The starting design is a 64-residue minibinder whose two helices lie against a largely helical face of a NERD domain-containing protein from Flavobacterium.

Target sequence: MSNATIDLLDKHLKRKTLKALSLNDNHTKHQLSVEHLINSDKECFDFDNFDKKNCTVDALEFSLDTYYLIEFKDERVYNFSHNWQKTMEIISKVFQSINEIIKLYLKNNISKIEFYSKKIEVVVVFSSLKSTDFNDFKTLQTILTEKYGNFFEIDILNEKMFIEDYLNTNKVGI

Starting binder: MTESERIKQRAIEFLTILIILLIEFIRELQENNGDGSFDDRIDAAKDALENAIEMLEEVIAEPS

Computed backbone of the complex, before any changes:
């Protein structure tokens, strides 16, 4: 990753804590809802676009070889694995997030080659309080990977697994 | 093959696959859009498709 690419992202995106990025504004509507899905002061780029027409994923992080597109869902995984429209919501957000990155590079004449040298990993984090059957996580991951796995690496997990696999390993978060 | 040529080839492959996936996604949304509830998602996906095509054209035009 070149310094120009890093400087471009830092110029146009702000970092927030994962606690803030995983804030559930509706946590009082459901007794199993939590205020913050990820209780961590580590930071990622805030991908929330103020233009509501461009619904992106919640957070962006990147490494030498990977873009991490991270979506936090305080919902039951079952509702996504058994509802085509909910599954398409995830994919729509992923494509819109990629489009915002592409637009940023096109607008600023940054070397397009650096964009393509990275793989895209989609990480969707569901509440462990609302989803206790790991078969539902596996089902959703299989559905998405079968259709999109040639292009996206896809990981469907709860907040405990996200902390272990992504935060504790320093793949995501500063 | 040089590292620059290898990266360029990976970029072409990446964008080609992205374009194919976007076309298929748009078709799926259109097929299920009986009441127009997916109109905004379709428009956003078409915009993403146009930008992906533009980026592919620029990659192809870049010297190796």
């Amino acid at each position: 990753m070149s310094n120009a690419t890093i400087d471009l992202l830092d110029k146009h995106l702000k970092r927030k804590t994962l606690k803030a990025l995983s804030l559930n504004d509706n946590h009082t509507k459901h007794q199993l809802s939590v205020e913050h899905l990820i209780n961590s002061d580590k930071e990622c780029f805030d991908f929330d676009n103020f233009d509501k027409k461009n619904c992106t994923v919640d957070a962006l992080e990147f490494s030498l070889d990977t873009y991490y597109l991270i979506e936090f869902k305080d919902e039951r995984v079952y509702n996504f694995s058994h509802n085509w429209q909910k599954t398409m919501e995830i994919i729509s957000k992923v494509f819109q997030s990629i489009n915002e990155i592409i637009k940023l590079y096109l607008k600023n004449n940054i070397s397009k080659i650096e964009f393509y040298s990275k793989k895209i990993e989609v990480v969707v984090v569901f509440s462990s309080l609302k989803s206790t059957d790991f078969n539902d996580f596996k089902t959703l991951q299989t559905i998405l990977t079968e259709k999109y796995g040639n292009f996206f690496e896809i990981d469907i997990l709860n907040e405990k697994m996200f902390i272990e696999d992504y935060l504790n390993t320093n793949k995501v978060g500063i | 093959m040089t590292e620059s040529e290898r990266i360029k080839q990976r970029a072409i492959e990446f964008l080609t696959i992205l374009i194919i996936l976007l076309i298929e996604f748009i078709r799926e949304l259109q097929e299920n859009n009986g009441d127009g509830s997916f109109d905004d998602r379709i428009d956003a996906a078409k915009d993403a498709l146009e930008n992906a095509i533009e980026m592919l054209e620029e990659v192809i035009a870049e010297p190796s």

Binder helix 1 lays a mostly hydrophobic stripe across target M88, F95, Y116 and F151. Helix 2 runs alongside it, meeting target Q96, N99, L106 and K112. All structures and binding changes here come from computation, and none has been measured.

F25Y, in binder helix 1, is predicted to weaken binding, so the starting design remains the baseline. Either ring sits against target M88, I91, S92 and F95. The likely cost is putting a hydroxyl into a mostly nonpolar pocket with no hydrogen bond in return.

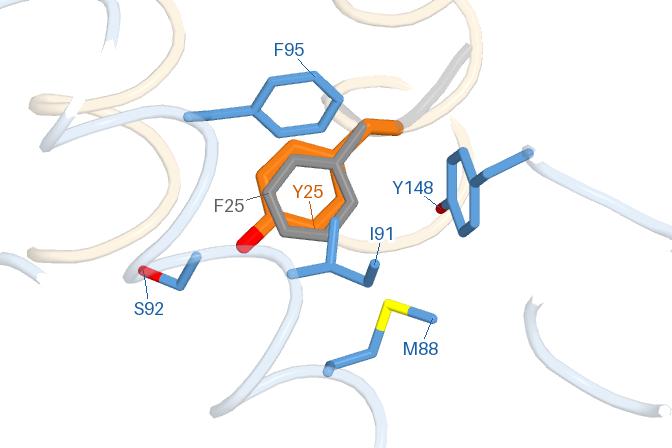
F25Y beside target M88, I91, S92 and F95, with the old side chain gray, the new one orange and the target's residues blue. The close-ups each come from a single predicted structure, whose polar contacts are dashed; a bond that most other predictions lack is treated as absent in the text.

M55A, in helix 2, gives a large predicted gain and becomes the baseline. The methionine reaches target I102, L106, K112, F115 and Y116, whereas alanine touches only Y116. Elsewhere, binder L29 picks up target M88, and binder V59 picks up target I113. My reading is that the long side chain props the binder away from the surface, and trimming it lets the helices settle.

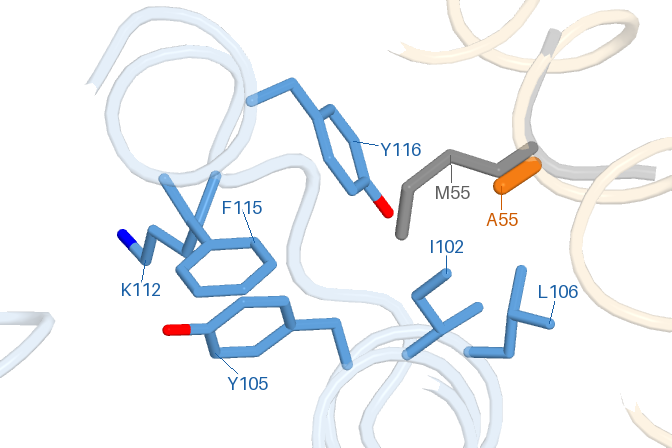
M55A among target I102, L106, K112, F115 and Y116.

D47T is computed to be strongly unfavorable. The aspartate on helix 2 hydrogen-bonds to target N99, which threonine only grazes. A shorter, branched side chain probably cannot place an oxygen where that amide needs it.

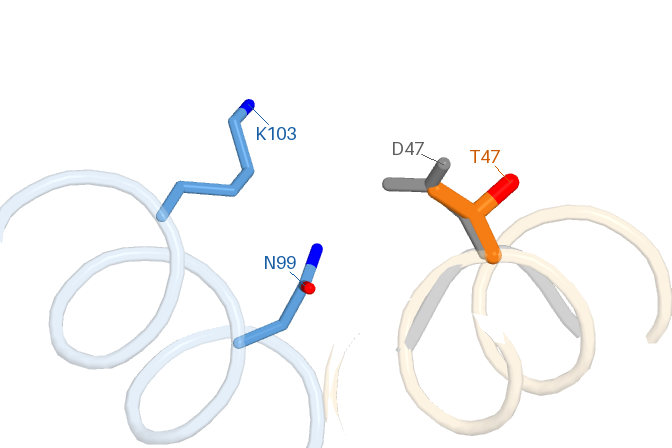
D47T with target N99 and K103.

The F25I mutant is expected to be a much weaker binder. It has no reliable predicted placement on the target, so there are no new contacts to interpret. Together with the tyrosine result, this suggests that the pocket between target M88 and F95 prefers a flat, fully nonpolar ring.

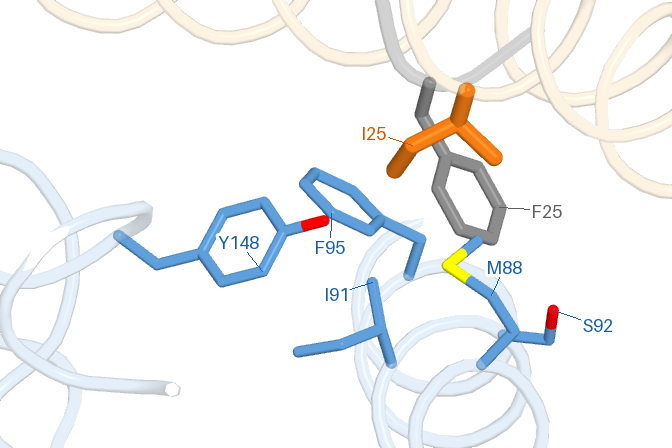
F25I against target M88, I91, S92 and F95.

I17V leaves predicted binding about the same, and the baseline keeps isoleucine. Both side chains rest on target F151 from helix 1, so the extra carbon seems dispensable.

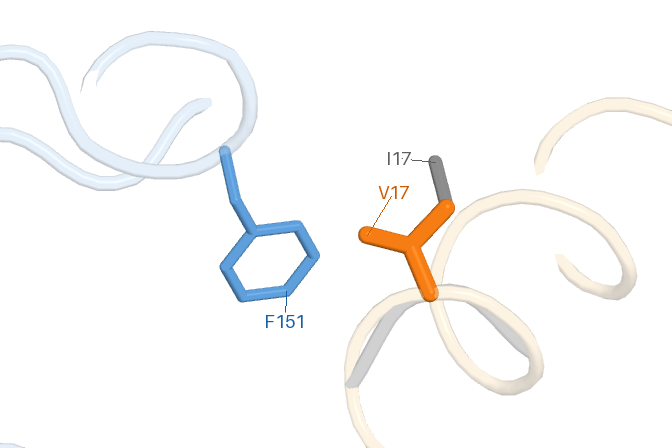
I17V next to target F151.

A11M brings a large predicted loss. The helix 1 alanine fits against target I113 and Y116, and methionine extends to K112 as well. However, binder R41 loses target S92 and binder V59 loses target I113. Added bulk at such a close approach probably levers other parts of the interface apart.

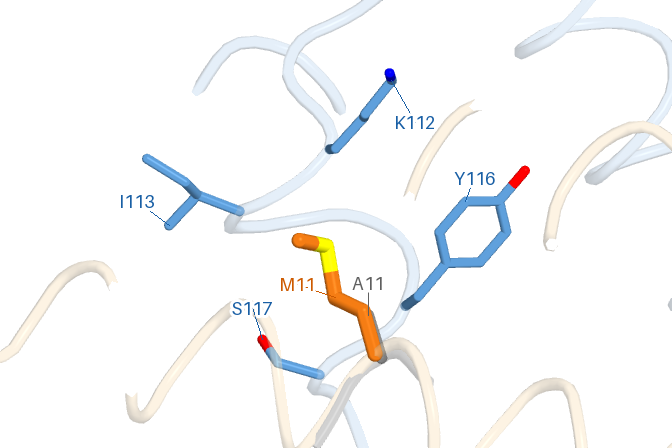
A11M with target K112, I113, Y116 and S117.

A48Y, on helix 2, is predicted to weaken binding sharply. Alanine touches target N99, while tyrosine also reaches F95 and hydrogen-bonds to Q96. That looks attractive locally, but binder D47 loses its hydrogen bond to target N99, and binder L29 and R41 come away from target M88 and S92. The ring appears too large to fit without disturbing its neighbors.

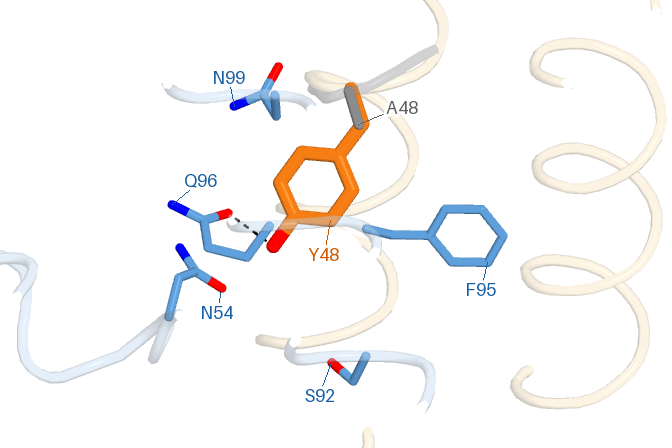
A48Y near target F95, Q96 and N99.

I7Y is computed to be roughly neutral and is not kept. Near the start of helix 1, either residue leans on target I113. This edge of the interface seems to have room for a ring without rewarding it.

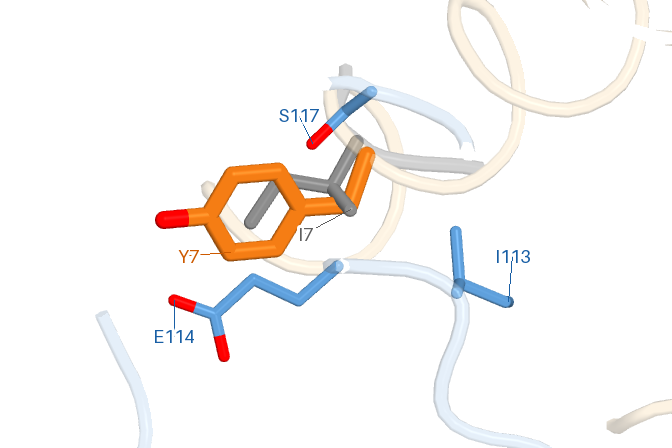
I7Y alongside target I113, E114 and S117.

With L15V there is a predicted loss. Valine retains the helix 1 contact with target Y116, though binder L29 and N51 no longer touch target M88 and K103, respectively. Valine is shorter and less comfortable in a helix than leucine, and either property could alter how the binder sits.

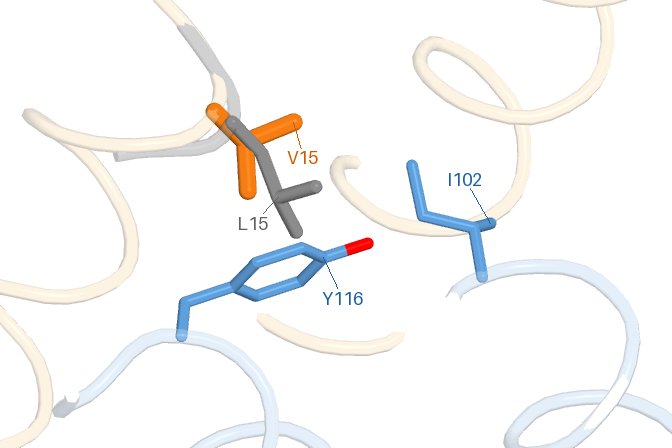
L15V with target I102 and Y116.

E62Q makes no appreciable difference to predicted binding, so glutamate stays. In the binder's terminal loop, glutamate only brushes target S111 and I113, while glutamine settles against I113. The charge here apparently matters little.

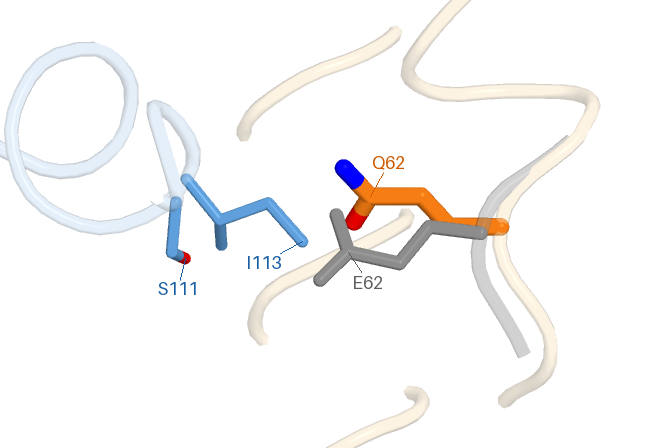
E62Q beside target S111 and I113.

N51E is computed to be highly unfavorable. The helix 2 asparagine hydrogen-bonds to target N99 and lies against K103 and L106, but the mutant cannot be placed with confidence. Glutamate might seem a good match for a nearby lysine, yet it is longer and cannot donate a hydrogen bond, which may spoil the fit.

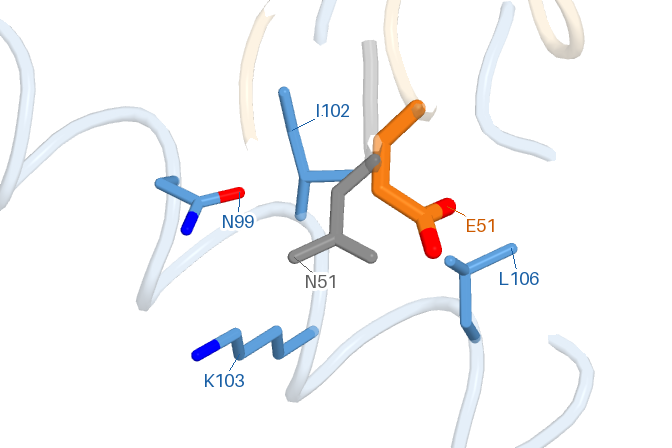
N51E among target N99, I102, K103 and L106.

F14R and I20E together are predicted to strengthen binding, and both join M55A in the baseline. On helix 1, phenylalanine 14 contacts target Y116, I120 and F151. Arginine stays against F151 and hydrogen-bonds to the target backbone at Y116, K118 and F151, a natural role for a long side chain tipped with donors. Binder position 20 has no persistent target contact before or after. The arginine is the more visible explanation, but the substitutions are not tested separately, so the credit belongs to the pair.

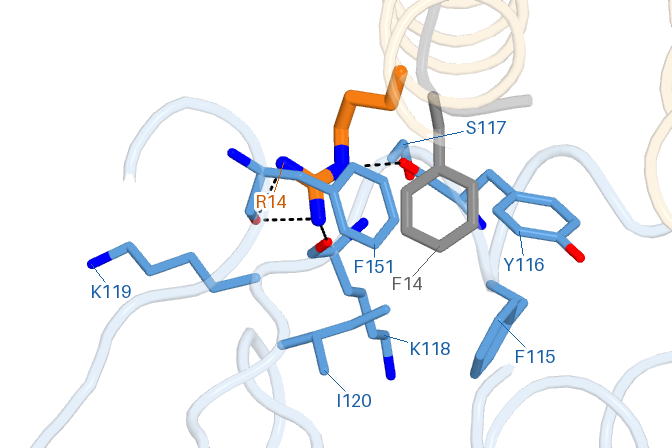
F14R with target Y116, K118, I120 and F151.

Combining E28P with F38Y leaves predicted binding essentially unchanged, and neither is carried forward. Binder E28, late in helix 1, hydrogen-bonds to target W84 and forms a salt bridge with K147, whereas proline merely skims M88. In the binder's connecting loop, tyrosine gives up the contacts that F38 makes with target W84 and Q85. The contacts do not explain why this is tolerated, especially with a proline in a helix.

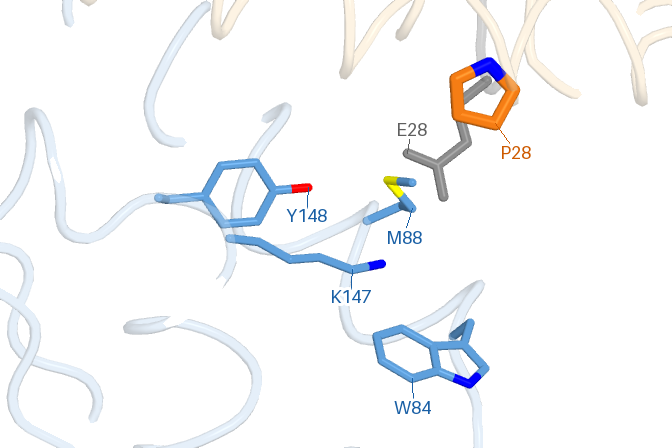
E28P near target W84, M88 and K147.

The L21K mutant is expected to bind about as well as the baseline, which retains leucine. That helix 1 residue lies on target Y148 and F151. Lysine keeps Y148 and hydrogen-bonds to the backbone of target K147, plausibly an even trade of nonpolar contact for a polar one.

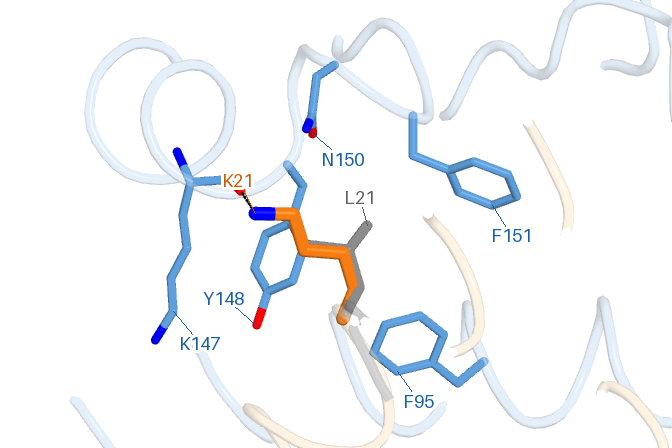
L21K beside target K147, Y148 and F151.

R14E paired with D47T produces a large predicted loss, with no trustworthy bound arrangement. In the baseline, binder R14 donates hydrogen bonds to the target backbone, which glutamate cannot do, and binder D47 engages target N99 and K103. Since D47T alone is very unfavorable on an earlier baseline, the share due to R14E is unknown.

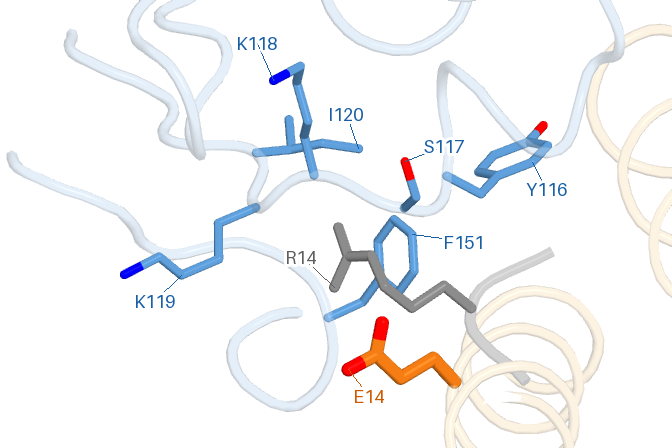
R14E with target Y116, S117, K118 and F151.

R41M, on helix 2, is computed to be favorable and enters the baseline. Arginine touches target E89, while methionine covers both E89 and S92, and binder E28 gains contact with target M88. Despite the nearby acid, the arginine makes no salt bridge, so an uncharged side chain may simply be easier to bury here.

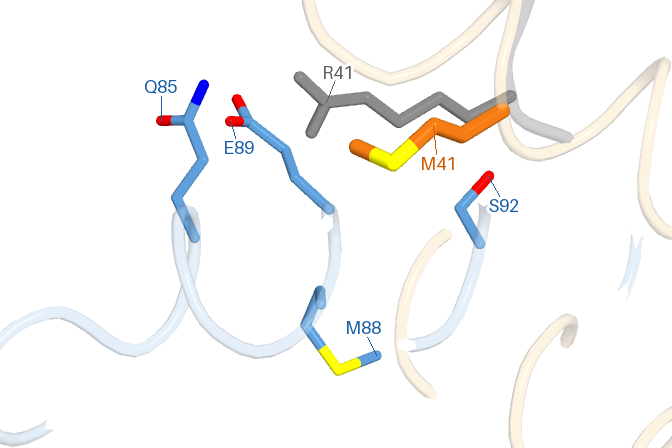
R41M facing target M88, E89 and S92.

R14S with E58I shows no clear predicted gain or loss, and the baseline stands. Serine loses the arginine's backbone hydrogen bonds, and isoleucine loses the helix 2 salt bridge to target K112. Meanwhile binder A55 and V59 gain contact with target Y116, and binder I7 with target E114. Repacking may compensate, but either way the result cautions against treating R14 as indispensable.

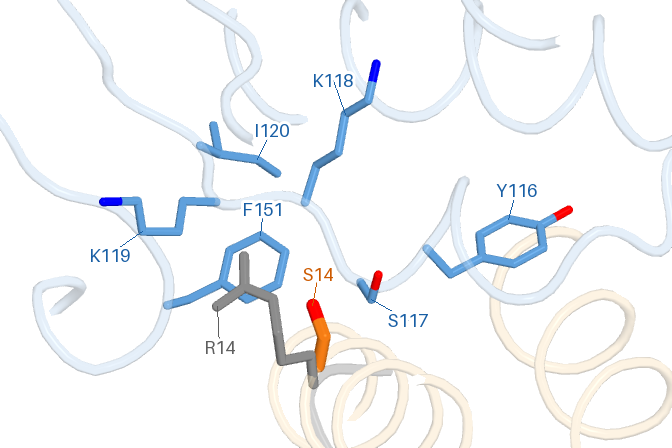
R14S near target Y116, S117, K118 and F151.

M41L is predicted to leave binding much as it is, so methionine stays. Leucine makes only glancing contact with target S92 and Q96, in place of methionine's packing on E89 and S92. This suggests that the advantage over arginine owes more to removing the charge than to methionine's particular fit.

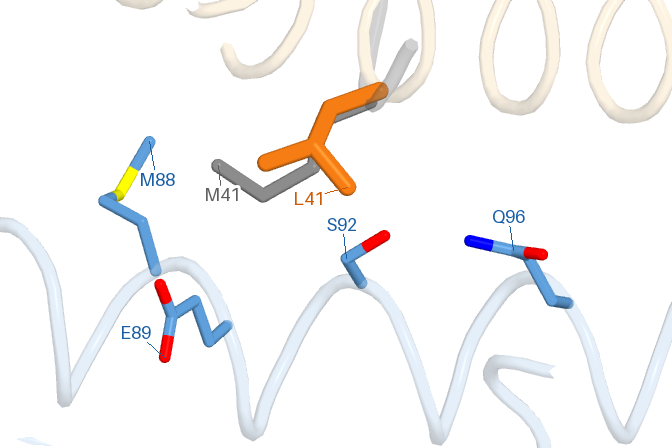
M41L with target E89, S92 and Q96.

The best design overall carries F14R, I20E, R41M and M55A. It is expected to be a much stronger binder than the start, and its interface is predicted with confidence.

Final binder: MTESERIKQRAIERLTILIELLIEFIRELQENNGDGSFDDMIDAAKDALENAIEALEEVIAEPS

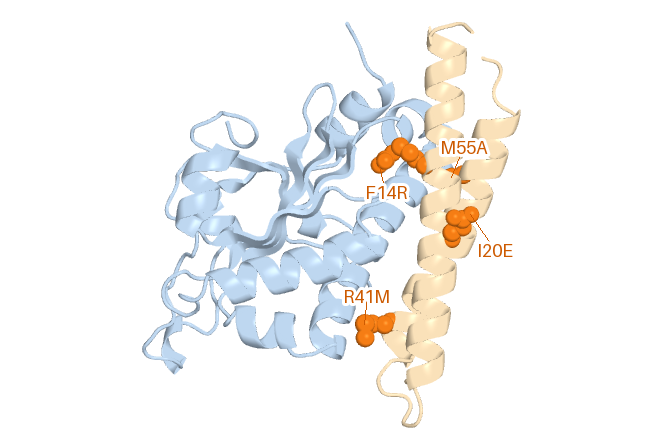
The final complex, with the target pale blue, the binder pale orange and the side chains that differ from the start shown as orange spheres.

For this target, the predictions favor a hydrophobic stripe on binder helix 1, with phenylalanine at 25 in the pocket formed by target M88, I91, S92 and F95, and leucine at 15 against target Y116. On helix 2 they favor D47 and N51 as hydrogen-bond partners for target N99, and a nonpolar methionine or leucine at 41. Arginine at binder position 14, reaching the target backbone, is favored in company with E20, although serine does about as well when paired with I58. Binder positions 7, 17, 21 and 62 tolerate the alternatives tried, as do 28 and 38 changed together.

The predictions also favor alanine at binder positions 11, 48 and 55, where the larger residues tried touch more of the target yet fare much worse. Avoid bulk at those sites, a hydroxyl or a branched aliphatic side chain at 25, and substitutions that disturb the polar pairing around target N99.